Mutational analysis of a nanobody against LsrG

A helical phenylalanine lay at the heart of the site on the target, the autoinducer 2-degrading protein LsrG from Alphaproteobacteria. Around it were other nonpolar side chains, a short loop and the edge of a strand. The binder was a 124-residue nanobody, numbered sequentially along its chain. All structures and binding effects were computed, not measured.

Target sequence: MFVVTVEVVLKEDVIEELRSAFLAMDKASAEEAGCIKYVSSADVHDPRIIRIYEEWESMDALTLHFKTPHMTEFQKVFASVEASSMQAKVYEISRELPFPN

Starting nanobody: QVQLVESGGGLVQAGGSLTLSCVASGRTIRNFTMGWFRQAPGKEREFVAAIDGNDGSTNYADSVKGRFTISRDDAKNTVYLQMNSLKPEETAVYYCAALLFYYLGTDEGDYLYWGQGTQVTVSS

In the starting model, binder CDR3 covered that phenylalanine, target F78, while CDR1 met the target loop that follows it. Each mutant was made from the template, the best design up to that point. All mutated positions belong to the binder.

1. The first mutation was L to A at position 100, in CDR3, where leucine had rested against target Q75 and F78. Set against the template, the mutant was predicted to outperform it, and was carried forward. A100 kept a backbone hydrogen bond to target Q75 and touched A79 instead of F78. The smaller side chain probably let CDR3 settle more comfortably against the helix.

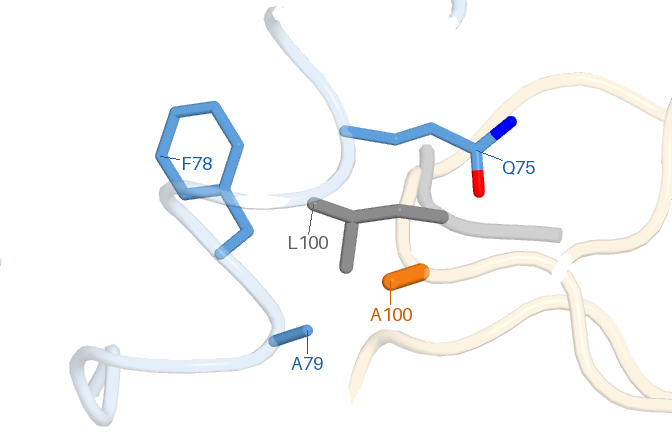
L to A at position 100, with the old side chain gray, the new one orange and target Q75, F78 and A79 blue. Each close-up shows one of several predicted models, with close polar atoms joined by dashes; some don't hold up in repeat predictions, and the text doesn't count them.

2. This mutant combined R to V at position 30 with L to V at position 112. R30 had grazed target S84, and L112 had lain against target K76. Incorporating both reduced predicted affinity, so the template stayed. V30 found no lasting partner, and V112 touched target Q75 instead. Valine may have been too short at 112, although either mutation could have been responsible.

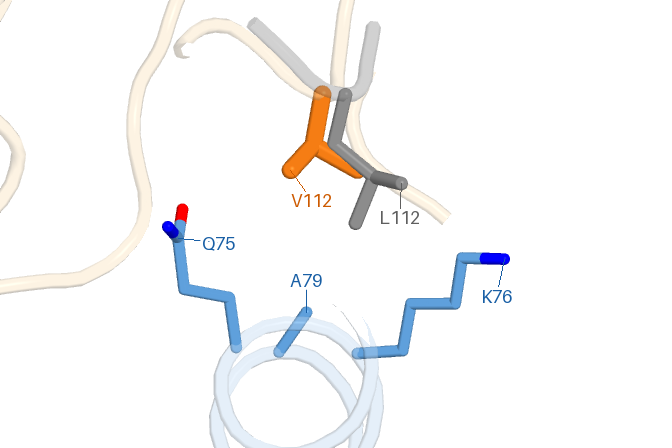
L to V at position 112, beside target Q75, K76 and A79.

3. L to N at position 112 again replaced the leucine touching target K76. The mutant was expected to fall far short of the template in binding and was dropped. It could not be placed reliably on the target. A polar amide was presumably a poor substitute for leucine against the hydrocarbon part of the lysine side chain.

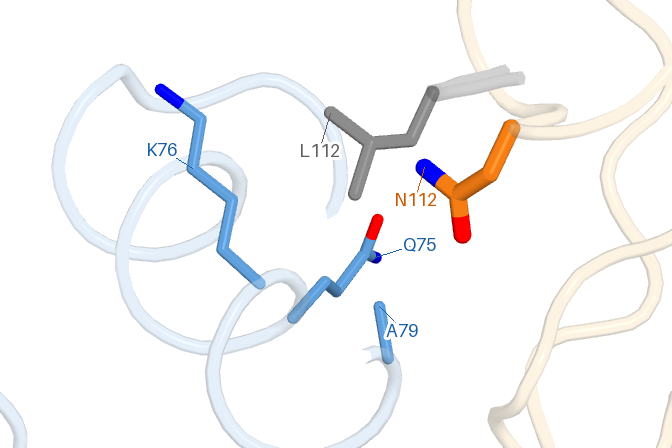
L to N at position 112, with target Q75, K76 and A79.

4. Y to L at position 102 accompanied D to I at position 110. Y102 had contacted target V6 and A88, and D110 had formed a salt bridge with target K67. With these mutations, modelled binding held roughly steady, and the template was kept. L102 moved to target M86 and Q87, while I110 exchanged the salt bridge for contact with target F66. New packing may have offset the losses.

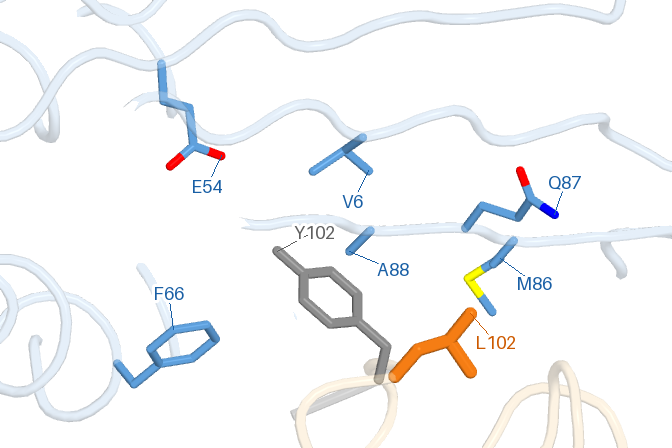
Y to L at position 102, among target V6, F66, M86, Q87 and A88.

5. A to L at position 100 was paired with Y to P at position 103. A100 had touched target Q75 and A79. Y103 had lain against target F66 and M71, hydrogen-bonding to the F66 backbone. In the model, the pair appeared to leave the nanobody far worse at binding, and it was discarded. No dependable complex emerged. Restored bulk at 100 and a proline constraining CDR3 could both have contributed.

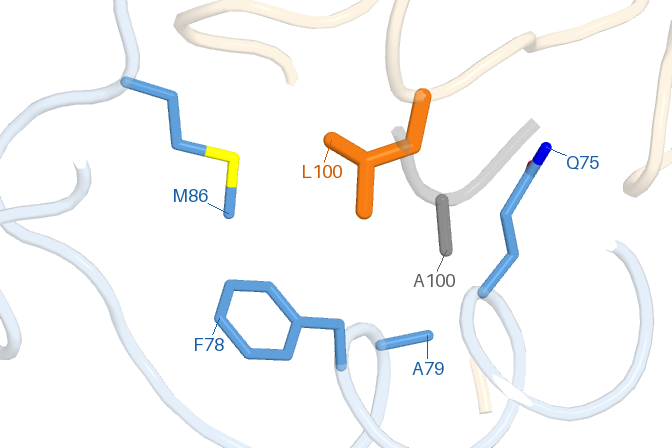
A to L at position 100, near target Q75, F78, A79 and M86.

6. Y to P at position 103 came next with D to E at position 107, replacing the ring on target F66 and an aspartate paired with target K67. In short, the prediction was likely worse binding, and the template stood. The binding geometry was again uncertain. Because glutamate preserves the charge, proline was the more plausible cause, though it was not tested alone.

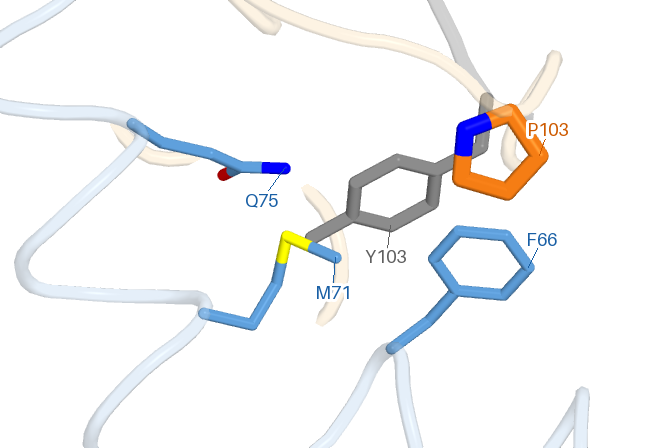
Y to P at position 103, alongside target F66, M71 and Q75.

7. R to M at position 27 was combined with D to H at position 110. R27 had hydrogen-bonded to the backbone of target F78 and A79, and D110 had paired with target K67. The mutant was predicted to underperform the template and was set aside. Its contacts could not be assigned with confidence, but losing either polar interaction might have mattered.

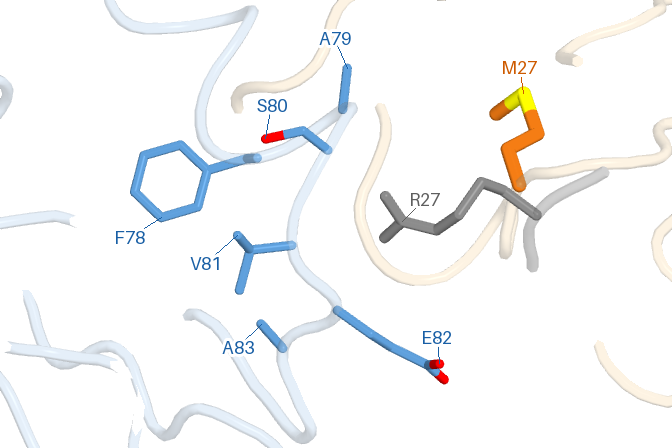
R to M at position 27, overlaid on the template's pose, with target F78, A79 and E82.

8. R to I at position 30 and N to L at position 31 altered CDR1. R30 had only brushed target S84, whereas N31 had hydrogen-bonded to the backbone of target A83 and M86. Incorporating the pair boosted predicted affinity, and the mutant became the template. I30 lay against target S84 and S85, and L31 against target F78, A83 and M86. Binder T28 also gained hydrogen bonds to target E82. Burying nonpolar surface probably outweighed the loss of the asparagine's bonds.

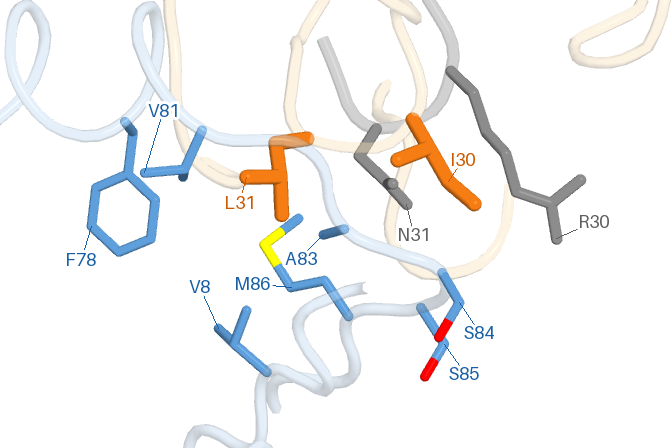
R to I at position 30 and N to L at position 31, with target F78, A83, S84, S85 and M86.

9. I to S at position 30 and L to N at position 31 replaced the side chains covering target F78 and A83 through M86. The mutant was expected to bind far less well than the template, which was retained. S30 made no stable contact. N31 bonded to the target A83 backbone but did not reach F78, and binder T28 lost its bonds to target E82. This patch seemed to favor nonpolar packing.

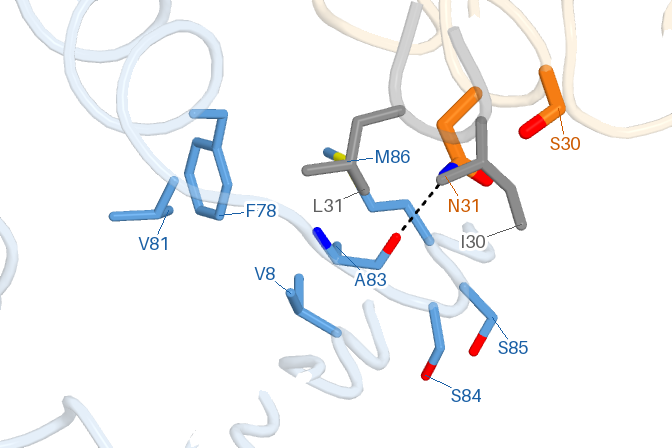
I to S at position 30 and L to N at position 31, with target F78, A83, S84, S85 and M86.

10. A to L at position 100 was joined by Y to L at position 103. The old residues had touched target Q75 and F66, respectively. With both mutations, computed binding weakened greatly, and neither was kept. L103 still met target F66. L100 reached target F78, while binder L31 lost that contact, suggesting that bulk at 100 crowded CDR1 away from the helix.

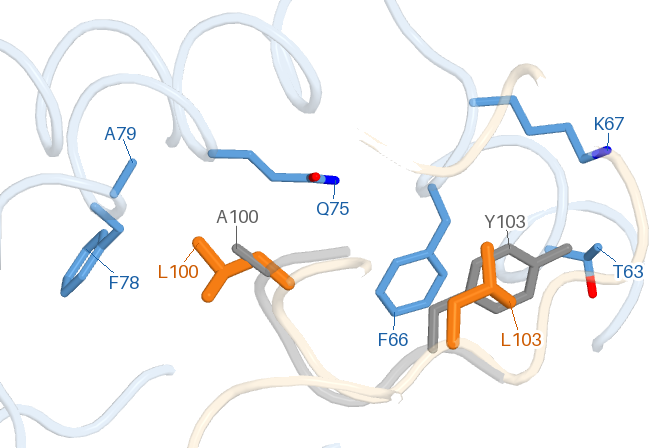
A to L at position 100 and Y to L at position 103, near target F66, Q75, F78 and A79.

11. This mutant carried R to T at position 27 and Y to L at position 103. R27 had engaged target E82 and the A79 backbone, and Y103 had rested on target F66. In the model, the nanobody appeared worse at binding, so the template remained. T27 bonded to the backbone of target A79 and V81, and L103 stayed on target F66. However, binder T28 lost its hydrogen bonds to target E82, and binder D107 its salt bridge. These indirect losses may have been the cost.

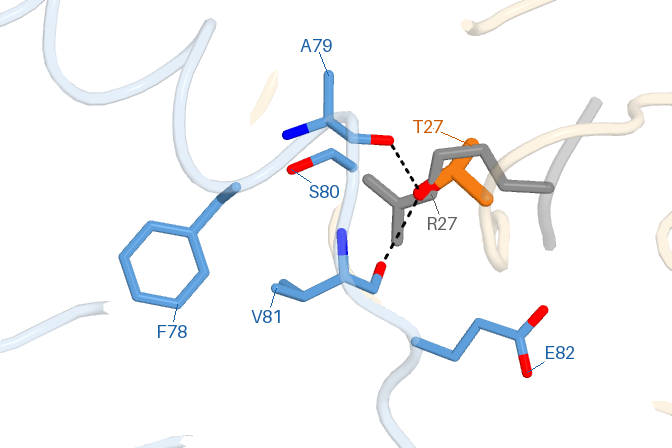
R to T at position 27, beside target A79, V81 and E82.

12. L to S at position 31 was tested with L to N at position 112. L31 had contacted target F78, A83 and M86, and L112 target Q75 and K76. The prediction, briefly, was likely worse binding, and the mutant was dropped. S31 bonded to the target A83 backbone but left F78 and M86, while N112 had no persistent partner. Both polar replacements probably gave up useful packing.

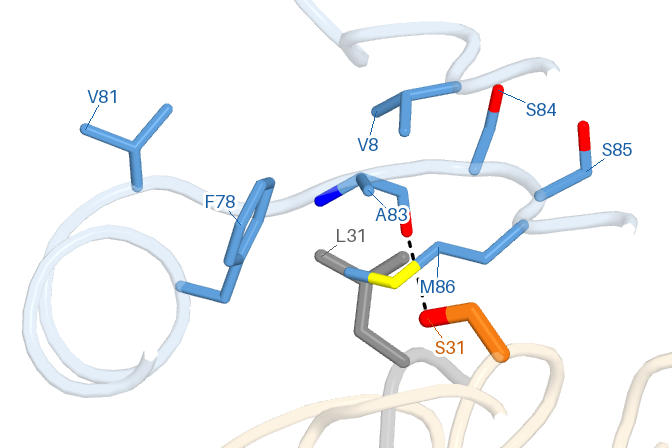
L to S at position 31, among target F78, A83, S85 and M86.

13. I to F at position 30 changed the side chain lying along target S84 and S85. Compared with the template, the mutant was predicted to underperform and was not adopted. F30 retained only target S84, binder L31 lost target F78, and binder T28 lost its bonds to target E82. The larger ring probably displaced its CDR1 neighbors.

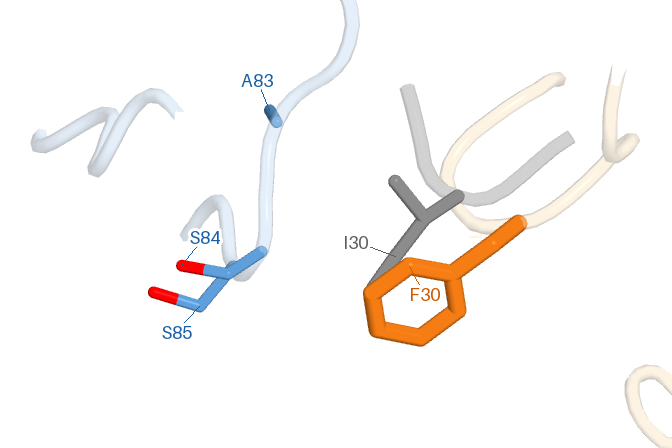
I to F at position 30, with target A83, S84 and S85.

14. G to I at position 26 was paired with T to S at position 28. G26 had scarcely reached target E82, to which T28 had hydrogen-bonded. Incorporating both raised predicted affinity, making this mutant the template. I26 rested on target A79, while S28 touched target E82 and bonded to the A83 backbone. Binder R27 gained a main-chain hydrogen bond with target A79, and binder F32 reached target F78. CDR1 seemed better seated, though neither mutation could be credited alone.

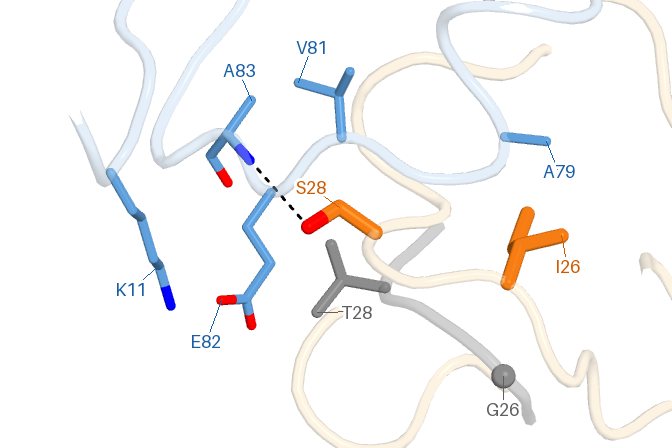
G to I at position 26 and T to S at position 28, near target A79, V81, E82 and A83.

15. S to D at position 28 accompanied Y to R at position 103. S28 had engaged target E82 and A83, and Y103 target T63 and F66. The mutant was expected to fall far below the template in binding and was discarded. D28 kept the serine's contacts and added a salt bridge to target K11, while R103 retained only target F66. The contacts did not explain so large a drop, although repulsion between binder D28 and target E82 was possible.

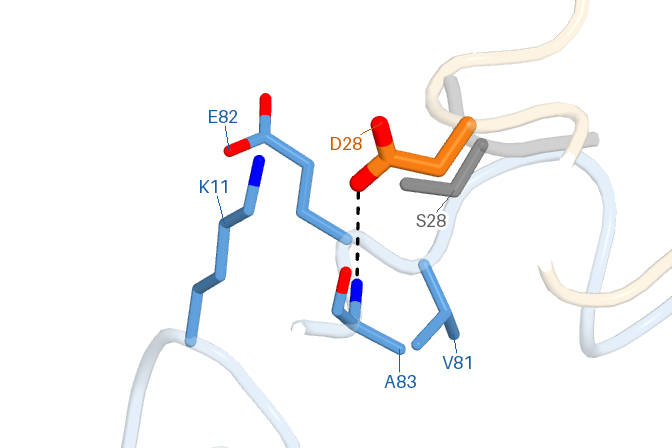
S to D at position 28, beside target K11, V81, E82 and A83.

16. G to D at position 109 altered a CDR3 residue with no lasting target contact. With this mutation, predicted binding held about steady, and the template was unchanged. D109 also stayed clear of the target, which probably explained why the added charge was tolerated.

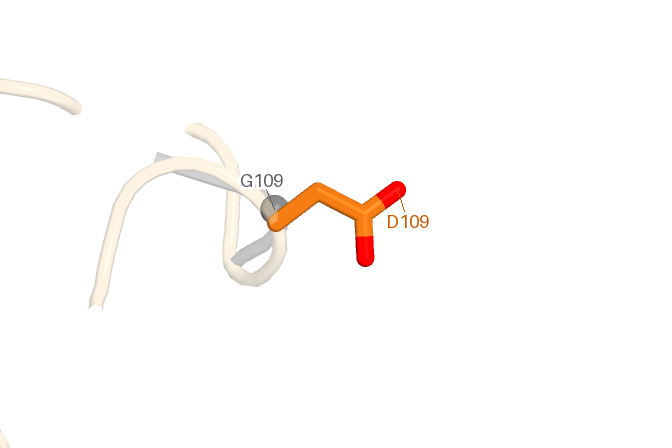
G to D at position 109, with no target residue near enough to be drawn.

17. L to V at position 31 was combined with D to T at position 110. L31 had touched target F78, V81, A83 and M86, and D110 had paired with target K67. In the model, these mutations appeared to leave a poorer binder, and they were not kept. V31 reached only target F78 and M86, and T110 touched target K67 without a salt bridge. Shorter reach, lost charge or both were plausible causes.

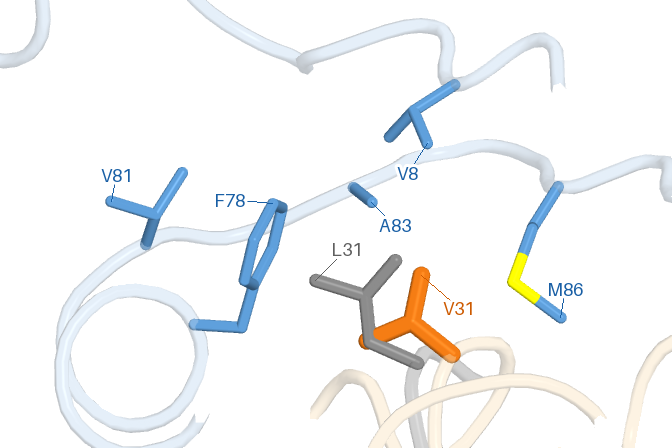
L to V at position 31, among target V8, F78, V81, A83 and M86.

18. D to S at position 107 replaced the other aspartate paired with target K67. In short, the prediction was likely no real change in binding, and the template stayed. S107 had no regular contact with the target. The salt bridge seemed dispensable, perhaps because binder D110 still paired with the same lysine.

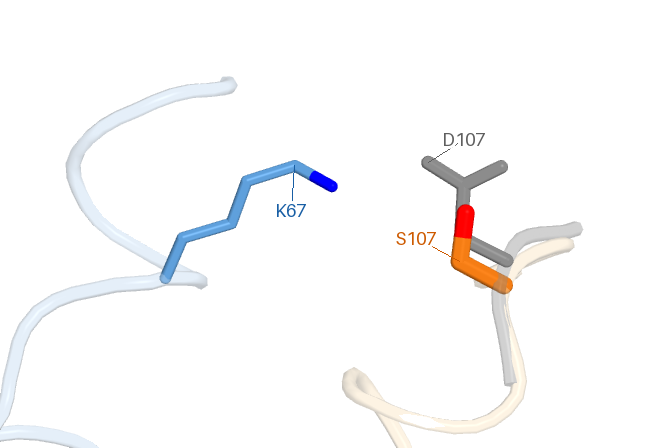
D to S at position 107, with target K67.

19. S to A at position 28 came with D to F at position 110. S28 had bonded to the target A83 backbone, and D110 had paired with target K67. The mutant was predicted to underperform the template and was set aside. A28 touched target E82 and A83 without the hydrogen bond, and F110 lay against target T63, F66 and K67. The added packing apparently did not repay the lost polar interactions.

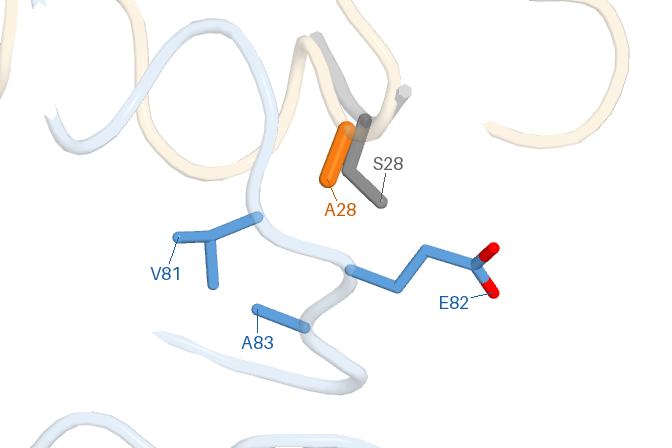
S to A at position 28, near target V81, E82 and A83.

The best design overall was mutant 14, which carried I26, S28, I30, L31 and A100. It was predicted to bind far better than the starting nanobody, with moderate confidence in the modelled interface.

Final nanobody: QVQLVESGGGLVQAGGSLTLSCVASIRSIILFTMGWFRQAPGKEREFVAAIDGNDGSTNYADSVKGRFTISRDDAKNTVYLQMNSLKPEETAVYYCAALAFYYLGTDEGDYLYWGQGTQVTVSS

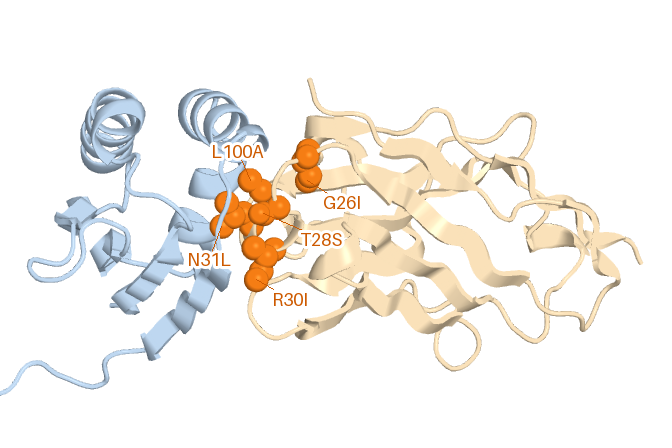
The final complex, with the target pale blue, the binder pale orange and side chains that differ from the start as orange spheres.

The predictions favored nonpolar cover for target F78 and its neighbors, supplied by binder L31, F32 and F101. Designs with leucine at 31 fared better than those with shorter or polar residues, and isoleucine suited position 30 better than phenylalanine. Along target A79 through A83, the preferred arrangement combined packing by binder I26 with hydrogen bonds from binder R27 and a small, neutral S28 to the target backbone. Most of these CDR1 preferences were inferred from paired mutations.

In CDR3, the predictions favored a small alanine at 100 and a leucine at 112 against target Q75 and K76. Binder Y102 and Y103 covered target F66, although leucine at 102 was tolerated in one pairing. An acidic partner for target K67 seemed useful but not essential: binder D107 was dispensable, whereas mutants lacking D110 fared worse except when isoleucine there accompanied L102. The changes to avoid, by these predictions, were bulk at 100, an aromatic ring at 30 and asparagine at 112. Less certainly, they included polar residues at 30 and 31, aspartate at 28, and replacement of R27 or Y103.